The starting design was a 123-residue nanobody (VHH) directed at a type II toxin-antitoxin system RelE/ParE family toxin from Verrucomicrobiota. It could not be placed on the toxin with any confidence, so its contacts were unknown. All structures and shifts in binding described here came from computation, and none was checked by experiment.

Target sequence: MDVRIEDSAERDLLNGFWFYEDQDPGMGEYFLTKIREEIQELAGCGGVHRKRHGFHFCPARRFPHGFYYQITSETVKVYAVLDCRRSPRWIRRQLNSR

Starting nanobody: QVQLQESGGGLVQAGGSLRLSCTTSGFSLALSIISWFRQAPGEEREFVGAIRVPGGKTDYADSVKGRFTISRDNAKNTFYLQMNSLKTEDTAVYYCAAKRIITNSGPDEYDYWGQGTQVTVSS

Modelled complex:
């Protein structure tokens, strides 16, 4: 399957970049590199993850984030990459707007 | 669609300086790598340098390191290649190119290319 990153998820990635980069120079780049690798892996196993809040959910391995995606026309569409340490209420609000 | 347009090329004497511009339009390039390449007649296209848009980290080919500098004007979506201490070997058509960090593109593939601008360095 192809993998597509929606604008809302791209915004999440930019926010994540600056969050980690502000803590330690170079960590923003490390975050993007590892998250990119894991998003690409969804092409091989998309749709096998159970749903949360109306989206398939896959936890990231290297960071405390989760990938929220849907499958349309044999395409994995990533709608959000959110920090799972945020409250469930905050996460639901983010996903409801997507 | 993303479009890239180079400008600022021209004729300059060896030892001189020139600044190229790459103006971007279309979708946001917030999570992108912007690179400069060059190609002399009969030669393969050669990497010159790159800038990672988030964070501004740069990288350069050894042949231009210390002489060329890449920068960005965020307000105008414009990227610059400042070329100092130019040599006749720097004569080429210069291209800007862009890739999104998070796309399916391979690590060495660029998604968007400009049409190129000629730089000629005379002795």
């Amino acid at each position: 399957m192809d993998v597509r990153i929606e604008d809302s998820a791209e915004r999440d990635l930019l926010n994540g970049f600056w969050f980690y980069e502000d803590q330690d120079p170079g960590m923003g780049e490390y975050f993007l590199t590892k998250i990119r690798e894991e998003i690409q892996e969804l092409a091989g196993c998309g749709g096998v993850h159970r749903k949360r809040h109306g989206f398939h959910f896959c936890p990231a391995r290297r960071f405390p984030h989760g990938f929220y995606y849907q499958i349309t026309s044999e395409t994995v569409k990533v709608y959000a990459v959110l920090d799972c340490r945020r409250s469930p209420r905050w996460i639901r609000r983010q996903l409801n707007s997507r | 669609q993303v479009q890239l347009q180079e400008s600022g090329g021209g004729l300059v004497q060896a030892g001189g300086s020139l600044r190229l511009s790459c103006t971007t339009s279309g979708f946001s390039l917030a999570l992108s790598i912007i690179s400069w390449f060059r190609q002399a007649p009969g030669e393969e296209r050669e990497f010159v340098g790159a800038i990672r848009v988030p964070g501004g980290k740069t990288d350069y080919a050894d042949s231009v390191k210390g002489r060329f500098t890449i920068s960005r004007d965020n307000a105008k979506n414009t990227f610059y290649l400042q070329m100092n201490s130019l040599k006749t070997e720097d004569t080429a058509v210069y291209y800007c190119a862009a890739k999104r960090i998070i796309t399916n593109s391979g690590p060495d593939e660029y998604d968007y290319w400009g049409q190129g601008t000629q730089v000629t360095v005379s002795s």

Residues are numbered sequentially along each chain, not by an antibody scheme. Each mutant was built on and compared with the reference, meaning the best design up to that point.

## Ala30 to Gly and Ile101 to Pro

The first mutant changed the binder's Ala30 to Gly in CDR1 and Ile101 to Pro in CDR3. The pair was predicted to weaken binding and was dropped. No dependable pose emerged to explain why. Glycine loosens a backbone and proline restricts it, so either could have altered a loop's shape.

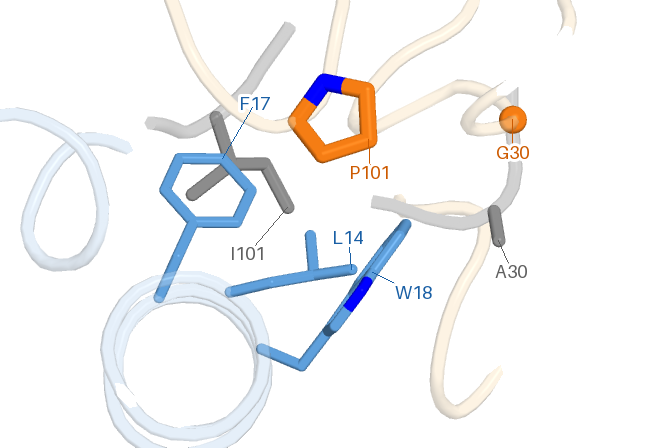
Ala30 to Gly and Ile101 to Pro, with the old binder overlaid on the new pose, old side chains in gray, new ones in orange, and target Leu14, Phe17 and Trp18 in blue. Only one of the repeated predictions is pictured each time, with dashes for its possible hydrogen bonds; the text follows the consensus of the predictions, so the two can differ.

## Arg100 to Asn

Changing the binder's Arg100 to Asn replaced a long, positive CDR3 side chain with a short, neutral one. Predicted affinity decreased. The charge may have been useful, but neither design was placed well enough to identify a partner.

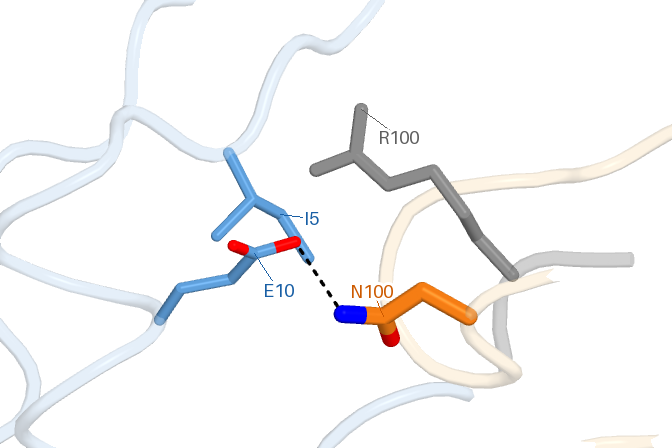
Arg100 to Asn, shown with target Ile5 and Glu10.

## Gly55 to Phe and Ile102 to Leu

This mutant combined Gly55 to Phe, adding an aromatic ring to CDR2, with Ile102 to Leu, moving a side-chain branch in CDR3. It was expected to be a weaker binder than the start. Its position on the toxin was uncertain, and the effects of the substitutions could not be separated.

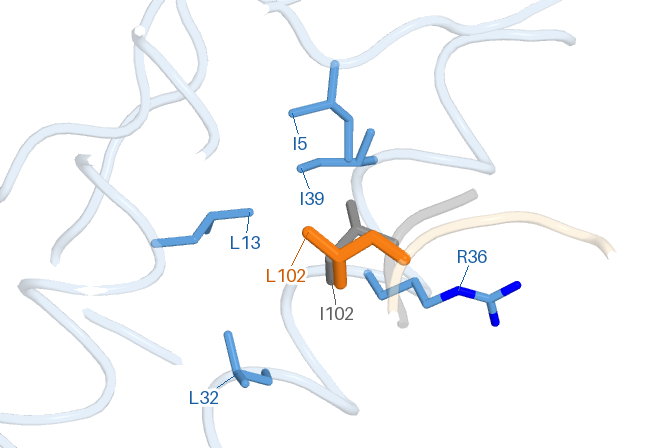
Ile102 to Leu, shown with target Ile5, Leu13, Leu32, Arg36 and Ile39.

## Leu31 to Ile

In CDR1, Leu31 to Ile kept size and hydrophobicity while moving the branch closer to the backbone. The substitution was predicted to be damaging. This suggested that shape mattered here, although there were no trustworthy contacts to support the idea.

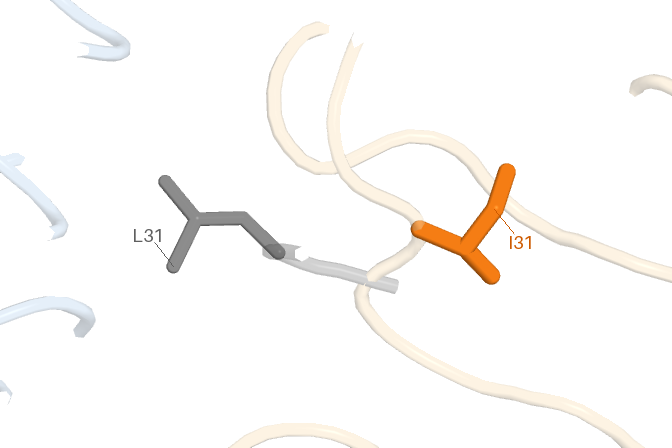
Leu31 to Ile, with the old binder overlaid on the new pose and no target residue near enough to draw.

## Leu31 to Arg and Pro54 to Arg

Leu31 to Arg and Pro54 to Arg put positive charges at nonpolar positions in CDR1 and CDR2. Together they decreased predicted affinity. With the binding mode still unresolved, the loss could not be traced to either arginine.

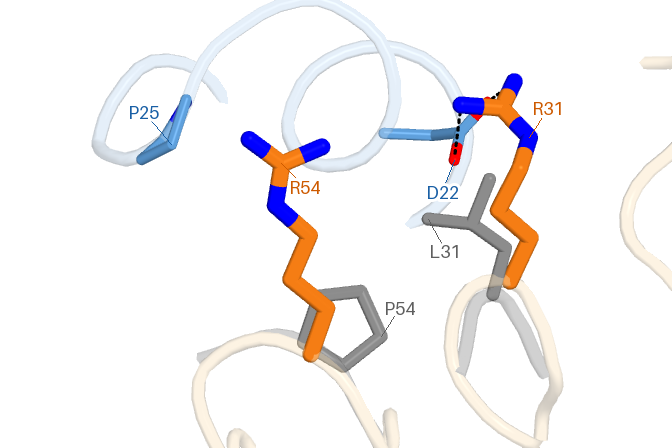
Leu31 to Arg and Pro54 to Arg, with the old binder overlaid on the new pose beside target Asp22 and Pro25.

## Ile102 to Gln

The binder's Ile102 to Gln exchanged a hydrocarbon side chain for a polar amide. This was predicted to weaken binding. A need for hydrophobicity at this CDR3 position was plausible, but the complex was too uncertain to show it.

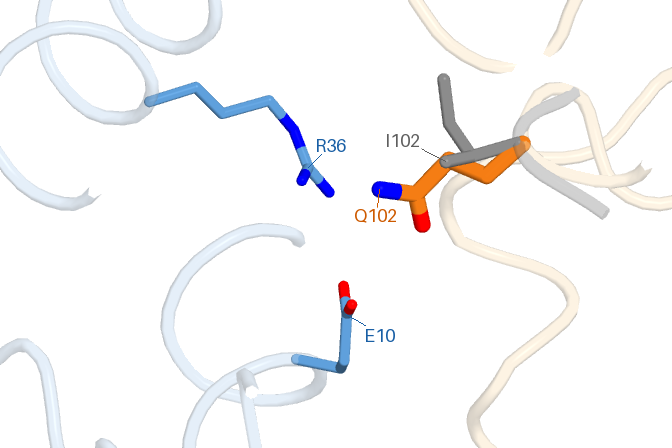
Ile102 to Gln, with the old binder overlaid on the new pose beside target Glu10 and Arg36.

## Ile102 to Tyr and Ser105 to Glu

CDR3 received a bulky ring through Ile102 to Tyr and a negative charge through Ser105 to Glu. The combination was predicted to be damaging, and the starting design remained the reference. Again, no reliable contacts were available to explain the result.

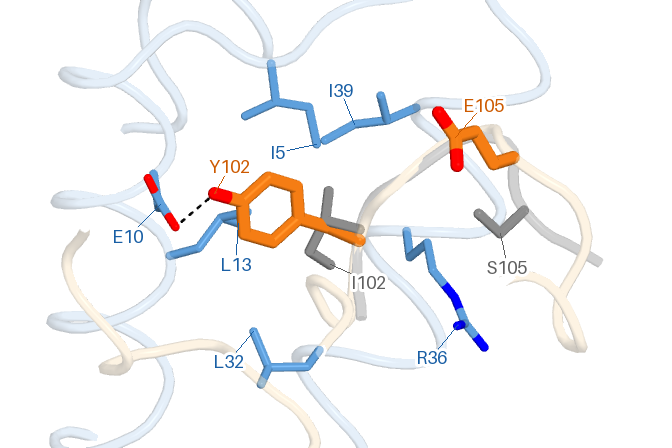
Ile102 to Tyr and Ser105 to Glu, shown with target Ile5, Glu10, Leu13, Leu32, Arg36 and Ile39.

## Lys57 to Arg

In CDR2, Lys57 to Arg kept the positive charge but spread it over a flat guanidinium group. Predicted affinity increased, and this mutant became the reference.

The nanobody now had an interpretable pose, with Arg57 just reaching Glu29 on a target helix. Arginine offers a carboxylate more hydrogen-bonding options than lysine does, which may have helped, though so light a contact was only a partial explanation.

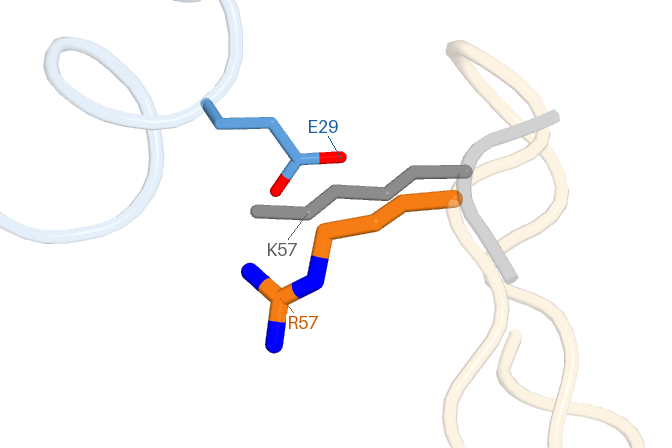
Lys57 to Arg, shown with target Glu29.

## Thr103 to Ser

Thr103 to Ser removed a methyl group from a CDR3 residue that only grazed target Arg36. The substitution was predicted to be tolerated, with no clear gain, so threonine was kept. Serine brushed Arg36 in the same way, suggesting that the methyl contributed little in this reference.

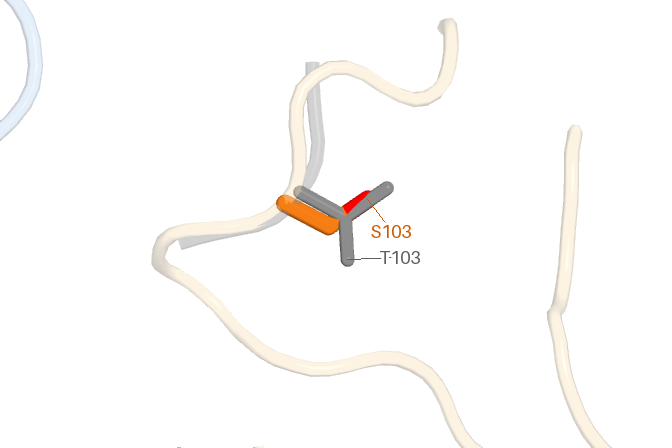
Thr103 to Ser, with no target residue near enough to draw.

## Leu31 to Val and Arg52 to Tyr

This mutant paired Leu31 to Val in CDR1 with Arg52 to Tyr in CDR2. The leucine had rested against target Glu10, Leu13 and Leu32, while the arginine had made marginal contact with target Glu29. The modelled interface deteriorated sharply, and the pose became unreliable. Shorter hydrophobic reach, loss of a charge near Glu29, or both could have been responsible.

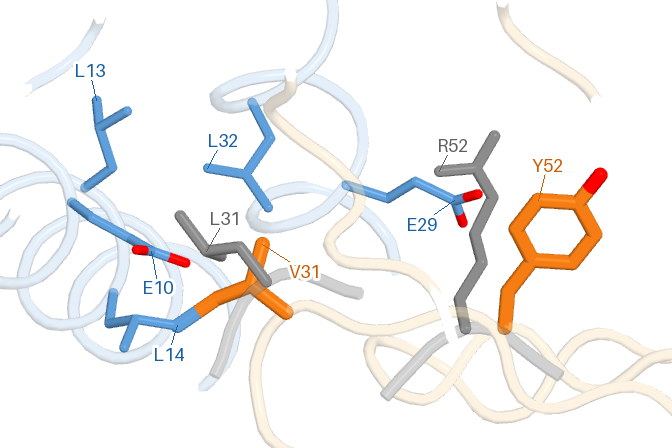
Leu31 to Val and Arg52 to Tyr, shown with target Glu10, Leu13, Leu14, Glu29 and Leu32.

## Arg57 to Gly

Arg57 to Gly removed the binder side chain that lightly touched target Glu29. The mutant was expected to be a much weaker binder and could no longer be placed with confidence. Arg57 apparently mattered more than its slight contact implied, perhaps through electrostatic attraction, although glycine may also have loosened CDR2.

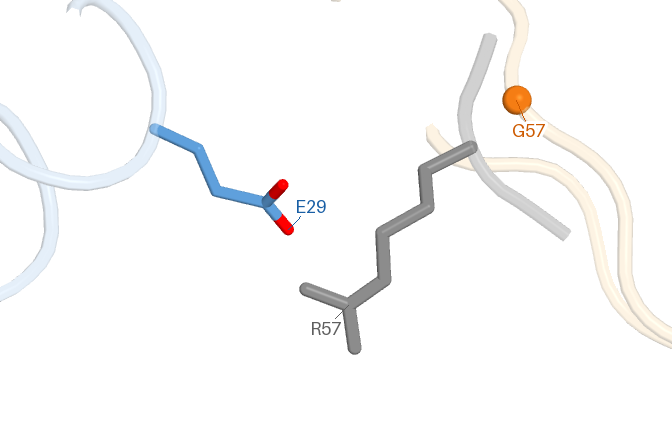
Arg57 to Gly, shown with target Glu29.

## Ile102 to Glu

The binder's Ile102 lay against target Ile5 and Leu13 and made a backbone hydrogen bond to target Gln40. Changing Ile102 to Glu was predicted to be severely damaging. No credible pose remained, probably because a carboxylate is costly to strip of water and bury against hydrophobic side chains.

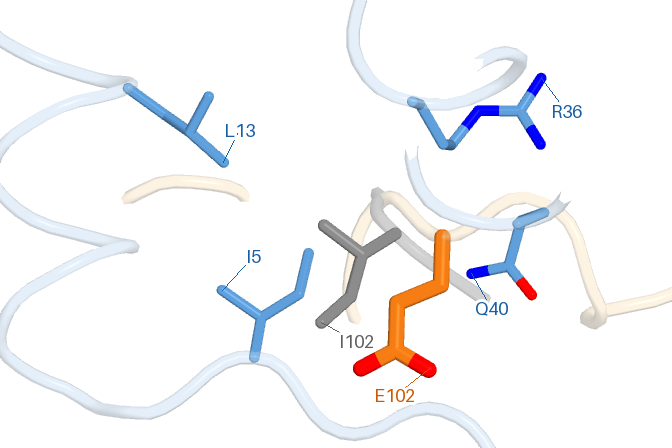
Ile102 to Glu, overlaid on the reference pose with target Ile5, Leu13, Arg36 and Gln40.

## Ser28 to Tyr and Ile102 to Asp

Ser28 to Tyr enlarged a CDR1 residue at the fringe of target Glu10, while Ile102 to Asp changed the CDR3 residue covering target Ile5 and Leu13. Predicted affinity decreased greatly, and the binding mode was no longer defined. Aspartate could have accounted for this in the same way as glutamate, but the tyrosine's share was unknown.

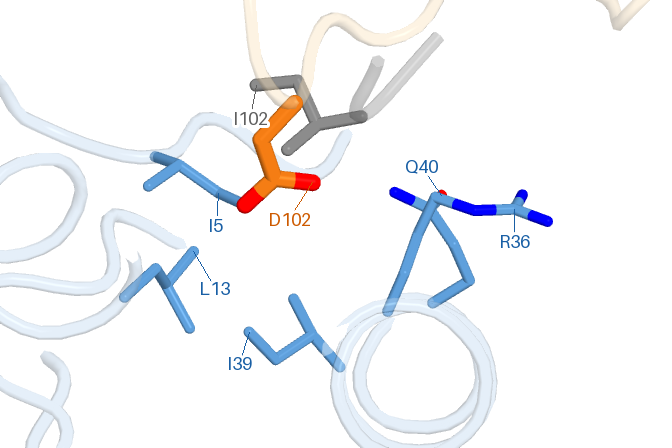
Ile102 to Asp, overlaid on the reference pose with target Ile5, Leu13, Arg36, Ile39 and Gln40.

## Leu31 to Ala

Leu31 to Ala left only a methyl group where the binder had met target Glu10, Leu13 and Leu32. This was predicted to weaken binding substantially, and the placement became uncertain. Alanine was probably too short to reach the target's leucines. Since isoleucine had also fared worse in the starting design, both size and shape seemed to count.

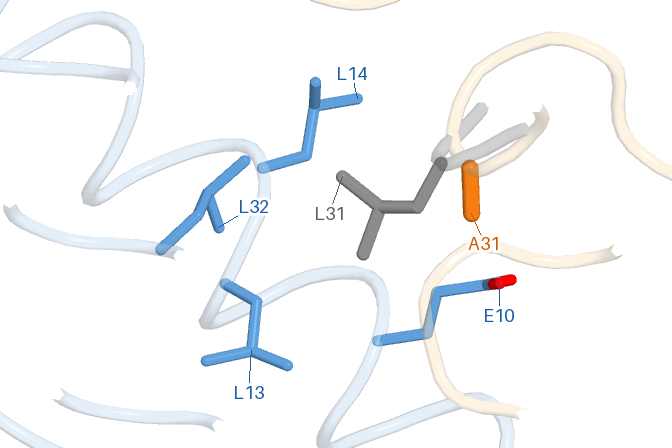
Leu31 to Ala, overlaid on the reference pose with target Glu10, Leu13, Leu14 and Leu32.

## Asn104 to Gly

In CDR3, Asn104 to Gly removed the side chain of a residue hydrogen-bonded to target Arg36. The modelled interface improved greatly, and Gly104 joined Arg57 in the new reference.

Gly104 bonded to Arg36 through its backbone. The binder's Ile101 also gained a backbone hydrogen bond to Arg36 and settled against target Leu32. At target Glu10, binder Ser28 gained a hydrogen bond while binder Arg100 lost its salt bridge. Glycine's small size and conformational freedom may have let CDR3 fit more closely around Arg36.

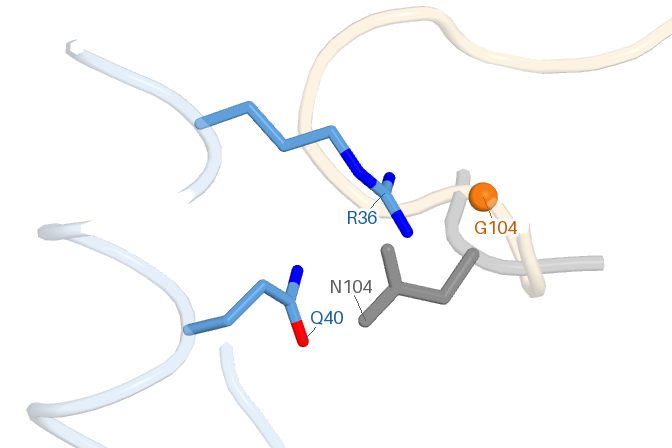
Asn104 to Gly, shown with target Arg36 and Gln40.

## Ala30 to Ser and Ser105 to Pro

Ala30 to Ser in CDR1 came with Ser105 to Pro in CDR3. The alanine had sat against target Glu10 and Leu14, and the serine had only skimmed target Arg36. The pair was predicted to be advantageous, and both were carried into the reference.

Ser30 formed a hydrogen bond to Glu10, and Pro105 made a backbone hydrogen bond to Arg36. A hydroxyl suits a neighboring carboxylate, and proline may have steadied the loop, but neither substitution was tested alone.

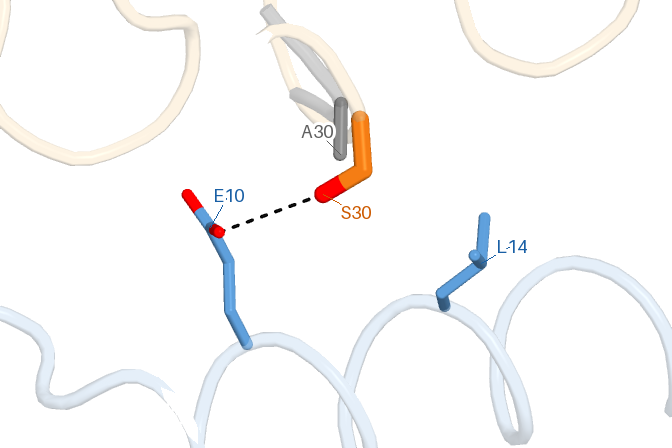
Ala30 to Ser, shown with target Glu10 and Leu14.

## Arg57 to Tyr

By this stage the binder's Arg57 lay against target Glu29 and formed a salt bridge with it. Changing Arg57 to Tyr caused a large decrease in predicted affinity and left no dependable pose. A neutral ring could not replace the salt bridge. As lysine had also been inferior, the position appeared to favor arginine's geometry as well as its charge.

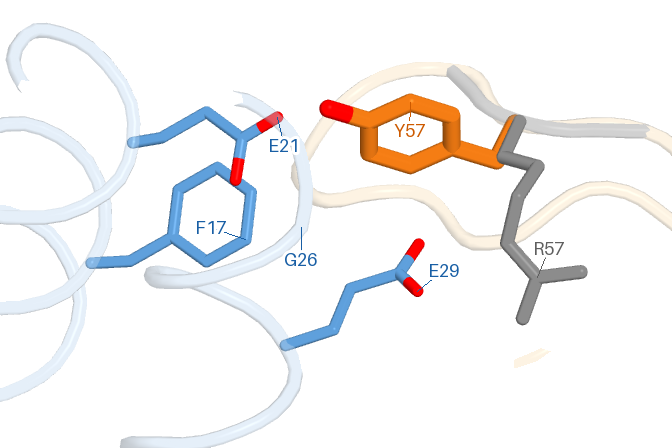
Arg57 to Tyr, overlaid on the reference pose with target Phe17, Glu21, Gly26 and Glu29.

## Gly104 to Asn

Gly104 to Asn restored the original CDR3 residue where glycine had made a backbone hydrogen bond to target Arg36. The modelled interface deteriorated markedly, so glycine stayed.

Asn104 kept that bond, and binder Arg100 regained its salt bridge with target Glu10. However, the binder lost Ser28's hydrogen bond to Glu10, Ile101's contact with target Leu32, and Ile102's backbone hydrogen bond to Arg36. This supported the inference that glycine helped by letting the surrounding interface settle.

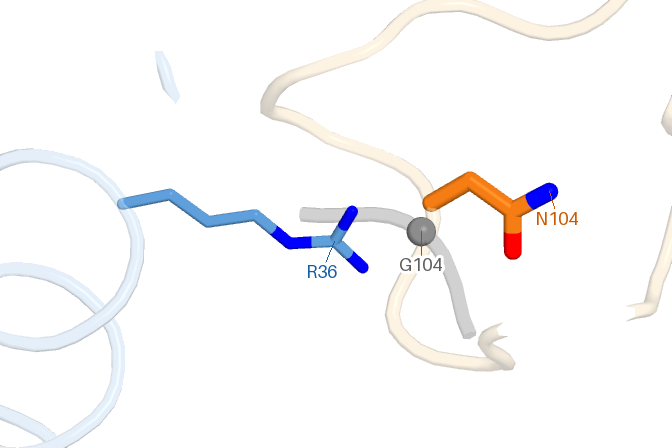
Gly104 to Asn, shown with target Arg36.

## The best design and the target's preferences

The best design carried Ala30 to Ser, Lys57 to Arg, Asn104 to Gly and Ser105 to Pro. It was expected to be a much stronger binder than the start, although its interface was modelled with only moderate confidence.

Final nanobody: QVQLQESGGGLVQAGGSLRLSCTTSGFSLSLSIISWFRQAPGEEREFVGAIRVPGGRTDYADSVKGRFTISRDNAKNTFYLQMNSLKTEDTAVYYCAAKRIITGPGPDEYDYWGQGTQVTVSS

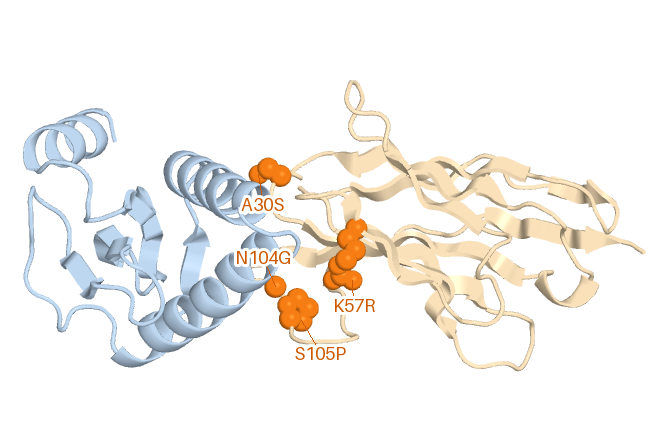
The final complex, with the target in pale blue, the binder in pale orange, and side chains that differ from the start as orange spheres.

On this mostly helical site, the predictions favored aliphatic side chains of particular shapes at binder positions 31 and 102. Leu31 lay against target Glu10, Leu13, Leu14 and Leu32. Ile102 fitted among target Ile5, Leu13, Arg36 and Ile39, with backbone hydrogen bonds to Arg36 and Gln40. Around them, binder Ile101 met target Leu32, Pro54 met target Phe17, and Thr103 reached the target's strand residues Val3 and Ile5.

The target's charged residues each favored a different partner. Glu29 formed salt bridges with binder Arg52 and Arg57, with the clearest evidence for arginine at 57. Glu10 took hydrogen bonds from binder Ser28 and Ser30, although neither serine's contribution was isolated. Arg36 was held by the CDR3 backbone at positions 101, 102, 104 and 105, in a loop that fared much better with glycine than asparagine at 104 and accommodated proline at 105.

The predictions argued against shortening or rebranching the binder's Leu31, putting polar or acidic residues at 102, and replacing Arg57, even with lysine. They also favored keeping Gly104 and the CDR3 fit that came with it, even at the cost of the salt bridge between binder Arg100 and target Glu10.